# A minibinder on the helical face of phosphoribosyl-AMP cyclohydrolase

The surface we are looking at on phosphoribosyl-AMP cyclohydrolase is a helix flanked by strands and loops. One end of the helix is charged, and the other offers leucine, alanine and threonine. A 91-residue minibinder covers it.

Here is the target: MTTHIDLDFSKGNGLVSAIAQDANSKEVLMCAFMNREAFETTLATGYAHYYSRSRDSLWKKGESSGHLQKIREIRVDCDQDCVLMLVEQTGVACHTGRRSCFYRRAVNTEELDFLDQDKTPGDTSEKA

And here is the starting binder: GYLNFNKNFNAREMAKLFKRKYEEIMKSKLSKKEKEKKLKKAVNFIVKLMKEMKLLEGLDVKKFKKKFLKKAKENAKAGMELLLEVGKRFQ

Here is the predicted structure of the unmutated complex.
Amino acid sequence: MTTHIDLDFSKGNGLVSAIAQDANSKEVLMCAFMNREAFETTLATGYAHYYSRSRDSLWKKGESSGHLQKIREIRVDCDQDCVLMLVEQTGVACHTGRRSCFYRRAVNTEELDFLDQDKTPGDTSEKA
Amino acid sequence: GYLNFNKNFNAREMAKLFKRKYEEIMKSKLSKKEKEKKLKKAVNFIVKLMKEMKLLEGLDVKKFKKKFLKKAKENAKAGMELLLEVGKRFQ
Repeated sequence: MTTHIDLDFSKGNGLVSAIAQDANSKEVLMCAFMNREAFETTLATGYAHYYSRSRDSLWKKGESSGHLQKIREIRVDCDQDCVLMLVEQTGVACHTGRRSCFYRRAVNTEELDFLDQDKTPGDTSEKA
Repeated sequence: GYLNFNKNFNAREMAKLFKRKYEEIMKSKLSKKEKEKKLKKAVNFIVKLMKEMKLLEGLDVKKFKKKFLKKAKENAKAGMELLLEVGKRFQ
């Protein structure tokens, strides 16, 4: 049984949130926005396209770097204003050269700490 | 339903994308001349995507683009049908 895709672009002023998750590791890679054109282009090509608010334009993820996001699955949230994309991520998702854009964590209302994705609990690389 | 991004599927989704762009252009309050300019841009965009997805391999791209623009100027259905014909090459 299927239904029509009925994304709600109205609550985000023409945009929905788009989360990219690694289809294999399940790591959340990044969050960005899609307008209707970006969503439709993603479906037409099988590669993630986003909407850049700062450039007011369609953006194919990885077009220049080759770090493309090939779509395996798209899920829609309960309010229909967010999509979860399970992707095959070539290379890295973050412009910082990191696999994921979520490389910092909040430690309080004013400070972020860097995640050490390869560290185990109690890693002694700290000098203190 | 699941997504199977084969070339036939890509062509069908591109036909839907074209229809959506066509409808947005025709609903606009733009002049006829401005609508024709936007339609040409939409055709160019779809052809660019088709090239990237290798849907136009073996075809003269310039000749295809001219034919697609001509069909698009007739109506949305004529443009969509041309795109669907491309997809059938990969059934």

All the structures and binding outcomes here are computed predictions, and none is measured.

At the start, the binder's first helix lies along target residues R36 to A44. Its N-terminal loop reaches target I71 and I74, and its second helix meets target T45 and L58. Each mutant is made from, and compared with, the best design so far, which I call the incumbent. I always mark target residues as such, and the rest belong to the binder.

## The first helix and its surroundings

We begin with L3I+N10Q+E13M, which is predicted to strengthen binding. In the loop, I3 rests on target I74 as leucine does. In the first helix, N10 only grazes target A44 and T45, whereas the longer Q10 hydrogen bonds to the backbone of target T45. M13 keeps the glutamate's contacts with target L43 and A44, nonpolar partners that plausibly suit methionine better. Meanwhile, L17 loses touch with target E40. We cannot apportion the credit, and all three substitutions pass into the new incumbent.

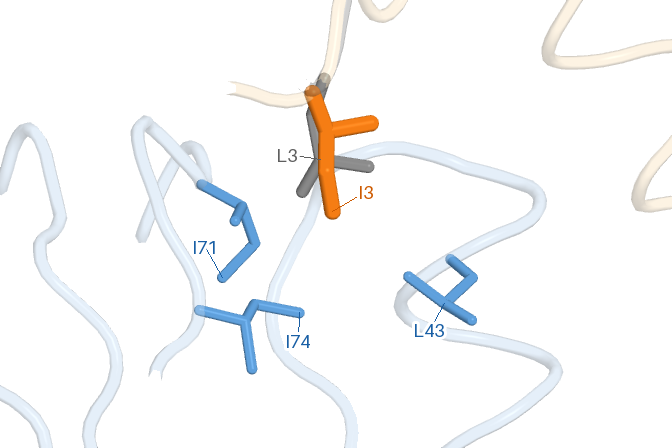
L3I beside target L43, I71 and I74, with the old side chain gray, the new one orange and target residues blue. The close-ups each come from a single predicted structure, whose polar contacts are dashed; the discussion ignores those that don't recur across predictions.

Further along the helix, R20T is expected to enhance affinity. Arginine forms a salt bridge with target E40 but sits near the like charge of target R36. Threonine touches both and hydrogen bonds to the glutamate, so it probably relieves repulsion while keeping a polar link. L17 also settles against target E37, E40 and T41, although L49 leaves target T41 and M53 leaves target Y47. We carry T20 forward.

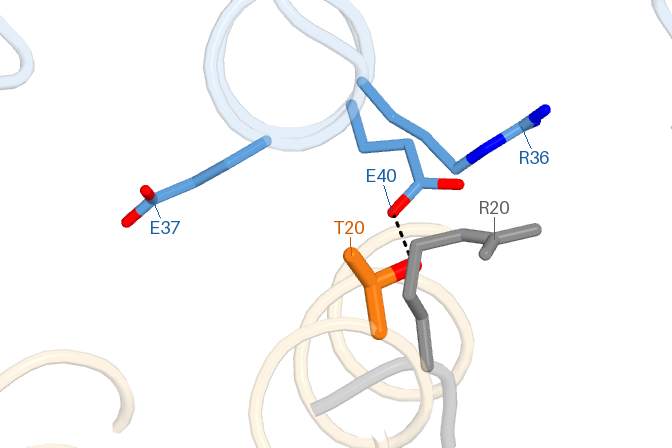
R20T with target R36, E37 and E40.

L17K is predicted to weaken binding sharply. Leucine lies against target E37, E40 and T41, and you might think those acids would welcome lysine. But this mutant cannot be placed reliably on the target, so we have no new contacts to read. My inference is that the site needs nonpolar packing against the carbon portions of those side chains. Leucine stays.

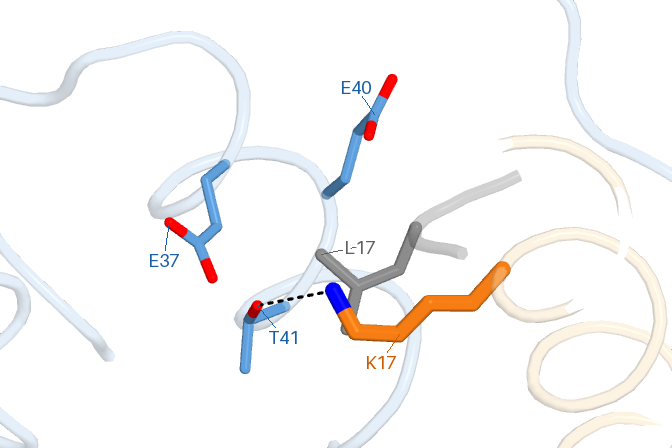
L17K with target E37, E40 and T41.

## The edges of the interface

With R12K, expected affinity is essentially unchanged. This first-helix arginine only brushes target M1, and lysine keeps the charge without finding a lasting partner. Little seems to be at stake, and the incumbent stands.

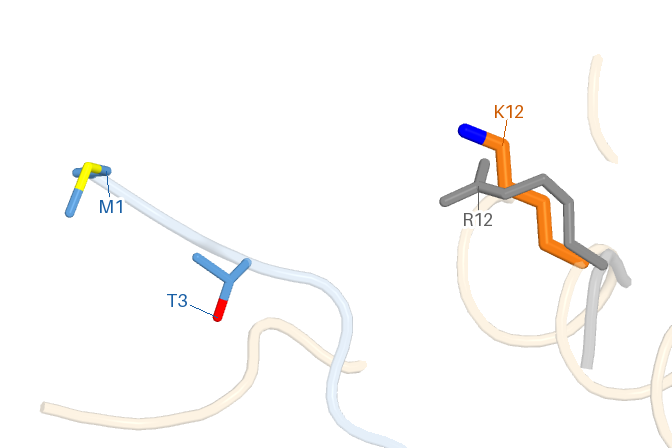
R12K near target M1 and T3.

In the third helix, L69W leaves predicted binding about where it is. Neither side chain makes persistent contact with the target, which probably explains why the extra bulk hardly matters. We keep leucine.

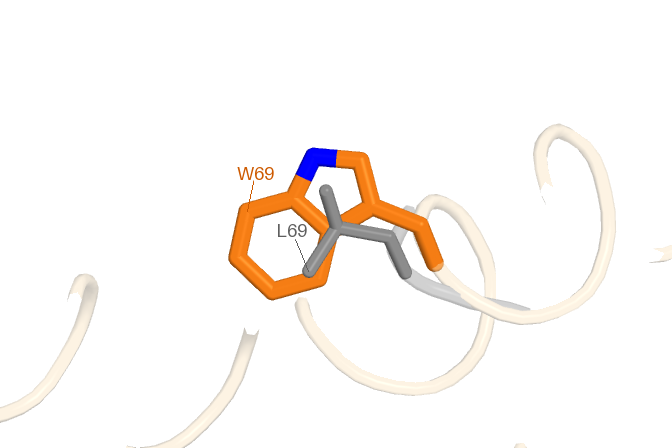
L69W, with no target residue close enough to draw.

Over in the N-terminal loop, Y2P is predicted to strengthen binding. Tyrosine leans on target R72, while proline lies against target E73. F9 gains contact with target L43 as I3 lets go of target I74. Proline restricts the backbone, so it may hold the loop in a shape that suits this strand. P2 joins the incumbent.

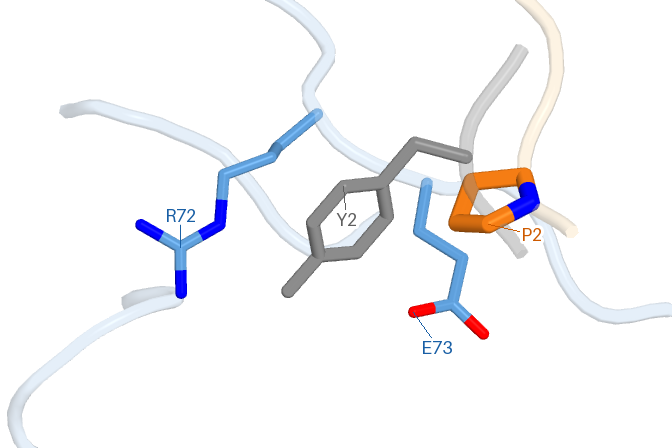
Y2P with target R72 and E73.

## Where helix meets helix

For Q10T, we expect greatly reduced affinity. Glutamine touches target A44 and hydrogen bonds to the backbone of target T45. Threonine merely skims target A44 and is presumably too short to make that bond. The contacts of P2 with target E73 and F9 with target L43 also vanish, though I3 regains target I74. Q10 remains.

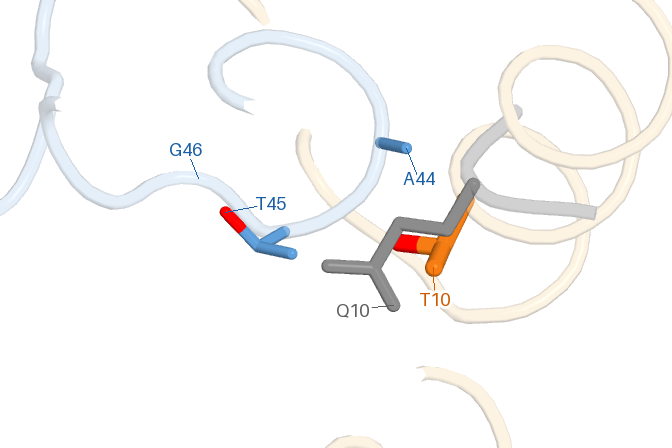
Q10T with target A44, T45 and G46.

Q10V+K16R+K21E is predicted to weaken binding severely. In the incumbent, Q10 bonds to the target backbone, K16 lies on target E40, and K21 pairs with target E37. The mutant has no trustworthy bound arrangement. Valine's side chain cannot hydrogen bond, and E21 would face a like charge, but we cannot separate those possible costs from the effect of R16. None is retained.

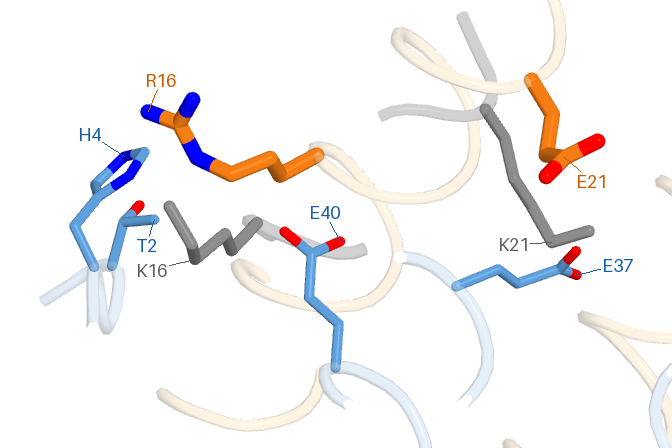
K16R and K21E with target T2, H4, E37 and E40.

M14F makes no appreciable difference to predicted binding. The ring sits on target A44 just as methionine does, suggesting that either hydrophobic side chain serves. Elsewhere, Q10 gains a hydrogen bond to the backbone of target A44, while E24 approaches the like charge of target E37 and K21 loses its packing there. These shifts may cancel, and we stay with methionine.

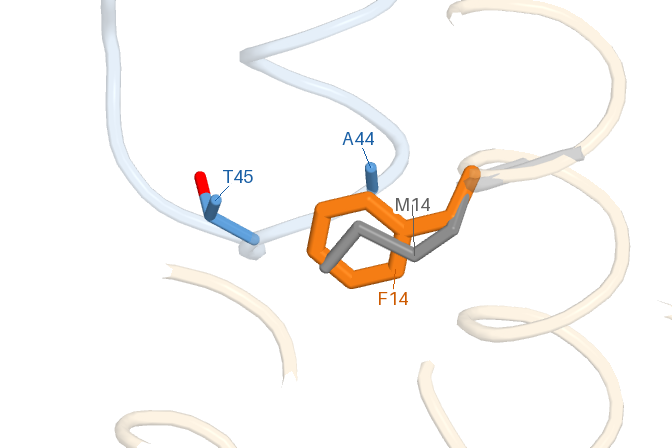
M14F with target A44 and T45.

Now take P2F+M13N+M14F, which is expected to reduce affinity. F2 spreads from target E73 onto target R72, N13 still meets target L43 and A44, and F14 still meets target A44. Q10 adds a bond to that alanine's backbone, while K16 loses target E40. Since M14F alone is neutral, suspicion falls on the lost proline or on the polar asparagine in a nonpolar patch. The incumbent holds.

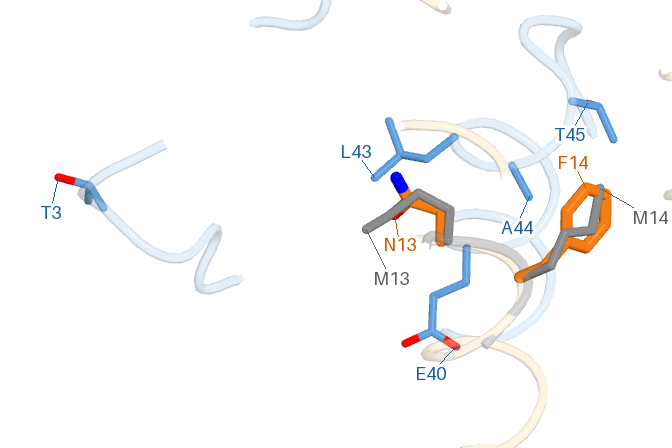
M13N and M14F with target T3, E40, L43, A44 and T45.

## The N-terminal loop

On its own, P2F is predicted to weaken binding, so it could account for the previous result. Proline's packing on target E73 gives way to glancing contact with target R72 and E73. I3 recovers target I74, but F9 no longer rests on target L43, nor K21 on target E37. Both aromatic residues tried here trail proline, which suggests that loop shape matters more than bulk. Proline stays.

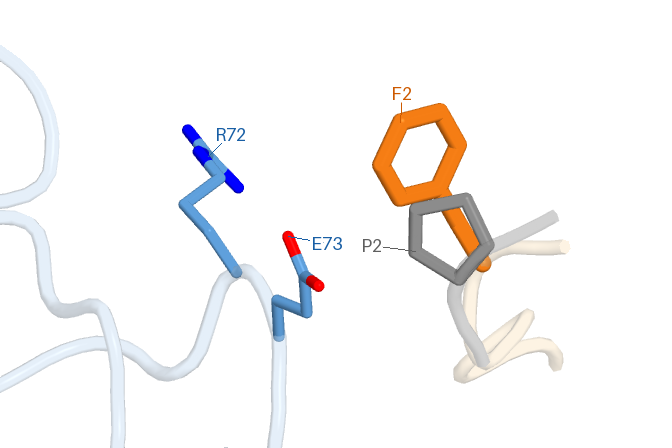
P2F with target R72 and E73.

A large reduction in affinity is expected from F5I. Phenylalanine spans target L43, G46 and I71, between the helix and a strand, whereas isoleucine scarcely reaches target G46. I3 regains target I74 and Q10 adds a backbone bond, but P2 and K21 lose packing, and E24 nears the like-charged target E37. Hydrophobicity apparently cannot replace the ring's reach, so we retain F5.

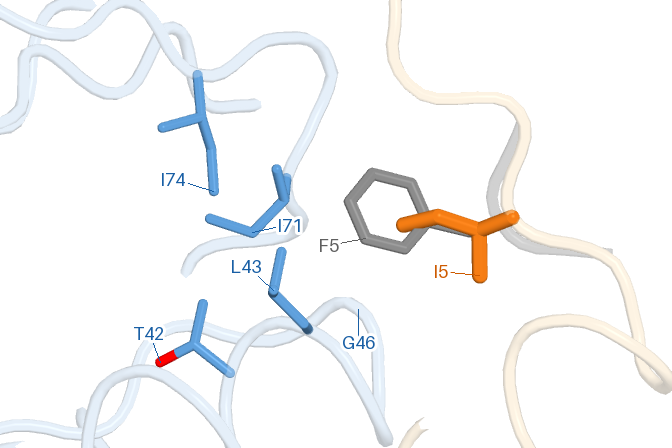
F5I with target T42, L43, G46, I71 and I74.

## Across the first and second helices

M14Y+L17V+F45V is predicted to weaken binding drastically. The original side chains rest on target A44, on target E37, E40 and T41, and on target L58, respectively. No dependable complex emerges for the mutant. The smaller valines could leave gaps beneath both helices, but no substitution is isolated, and we set all three aside.

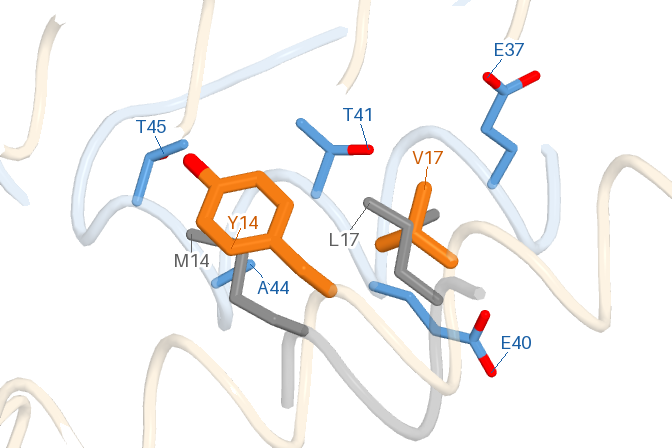
L17V and M14Y with target E37, E40, T41, A44 and T45.

At position 21, K21R is expected to reduce affinity. Lysine lies against target E37 and forms a salt bridge with it, while arginine makes only marginal contact. The charge is the same, so the broader arginine tip may simply fit less well. The incumbent keeps lysine.

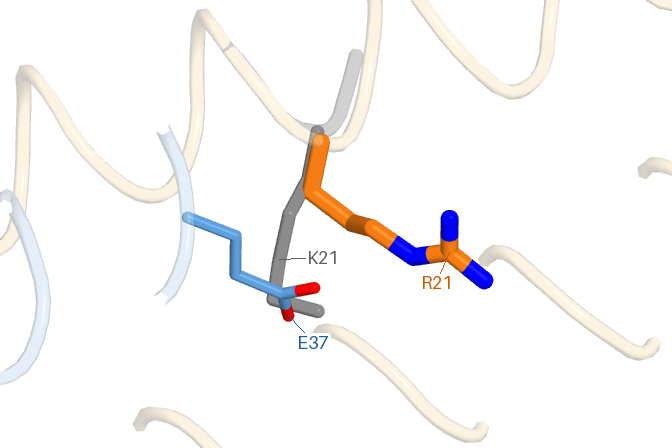
K21R with target E37.

Turning to the second helix, L49V is predicted to weaken binding substantially. Leucine sits against target T45, which the shorter valine hardly reaches. P2 also loses target E73 and F9 loses target L43, hinting that this position helps seat the whole binder. We leave valine behind.

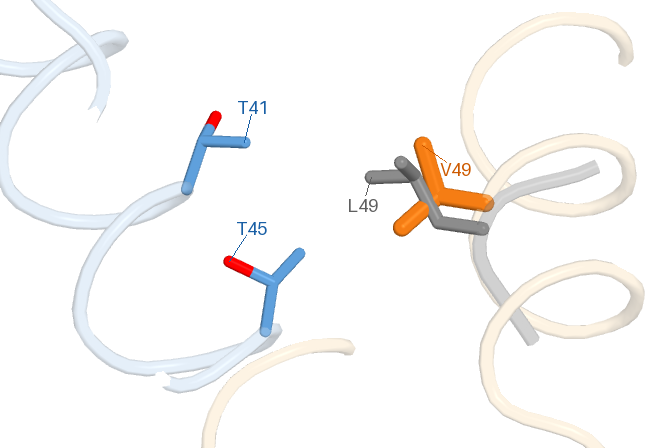
L49V with target T41 and T45.

Together, M14I+K16S+E52W are expected to reduce affinity greatly. I14 loosens the contact with target A44, and S16 replaces packing on target E40 with a hydrogen bond. Where E52 just brushes target K60, tryptophan covers target T45, Y47 and K60. Q10 gains a backbone bond, but P2 loses target E73 and L49 loses target T45. Perhaps the large ring displaces L49, although this combination cannot establish that. The incumbent is unchanged.

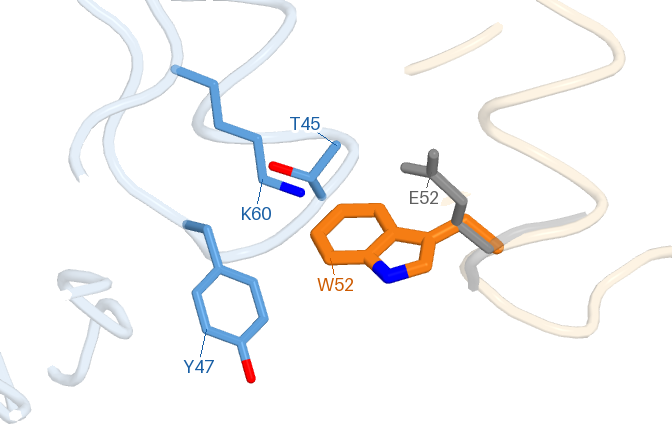
E52W with target T45, Y47 and K60.

With F45S, binding is predicted to weaken. Phenylalanine covers target L58, while the small, polar serine finds no stable partner. P2, K21 and L49 lose packing too, so the hydrophobic contact may brace the wider interface. F45 is kept.

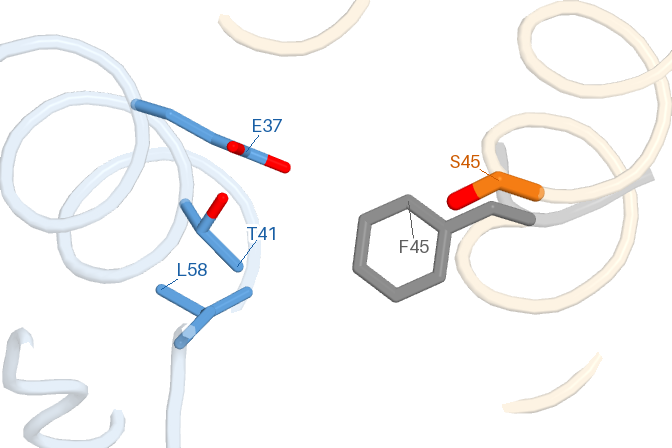
F45S with target E37, T41 and L58.

L49F is expected to reduce affinity by a wide margin. The ring extends beyond leucine's partner, target T45, to target T41 and H49. Salt bridges form from K48 to target E63 and from E52 to target K60, while F9 loses target L43. These contacts do not explain so large a drop. With both valine and phenylalanine faring poorly, I infer a need for leucine's particular shape, and leucine stays.

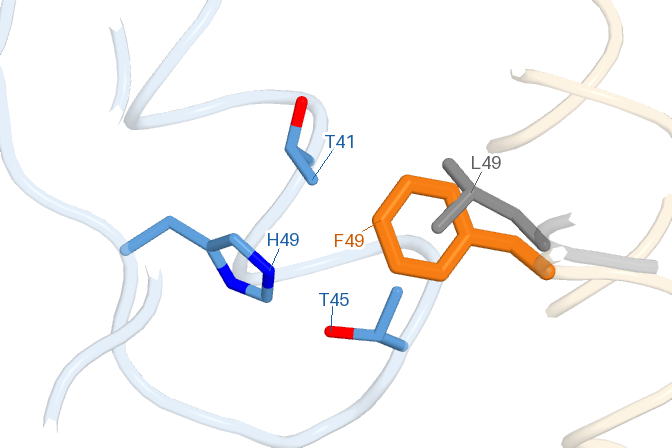
L49F with target T41, T45 and H49.

## The whole interface

The best design overall carries Y2P+L3I+N10Q+E13M+R20T. It is predicted to bind far more strongly than the starting binder, and its interface is modelled with confidence.

Here is its sequence: GPINFNKNFQARMMAKLFKTKYEEIMKSKLSKKEKEKKLKKAVNFIVKLMKEMKLLEGLDVKKFKKKFLKKAKENAKAGMELLLEVGKRFQ

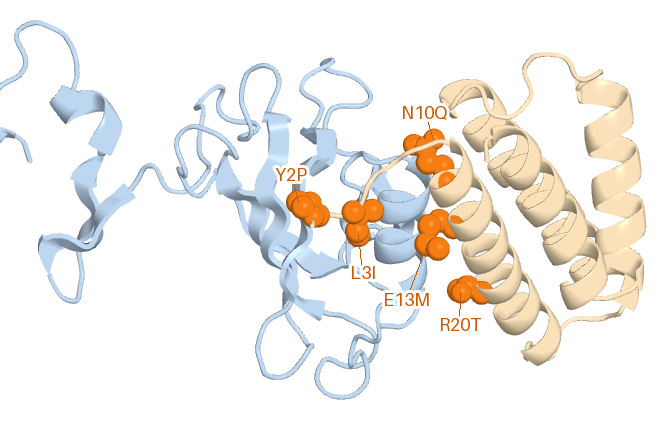
The final complex, with the target pale blue, the binder pale orange and side chains that differ from the start as orange spheres.

So what does this target want? In the binder's loop, the predictions favor proline at position 2 and an aromatic ring at 5, spanning target L43, G46 and I71. Along the first helix, they favor glutamine at 10 to reach the backbone of target T45, leucine at 17, a small neutral hydrogen bond donor at 20, and lysine at 21 facing target E37. Nonpolar residues at 13 and 14 appear suitable, though that evidence is less direct. On the second helix, they favor phenylalanine at 45 over target L58 and leucine at 49 against target T45.

The predictions argue against shortening the side chains at 5, 10, 45 or 49, putting an aromatic ring at 2 or 49, and placing positive charge at 17 or 20. They also caution us against chasing extra contacts, which on this surface can accompany much weaker predicted binding.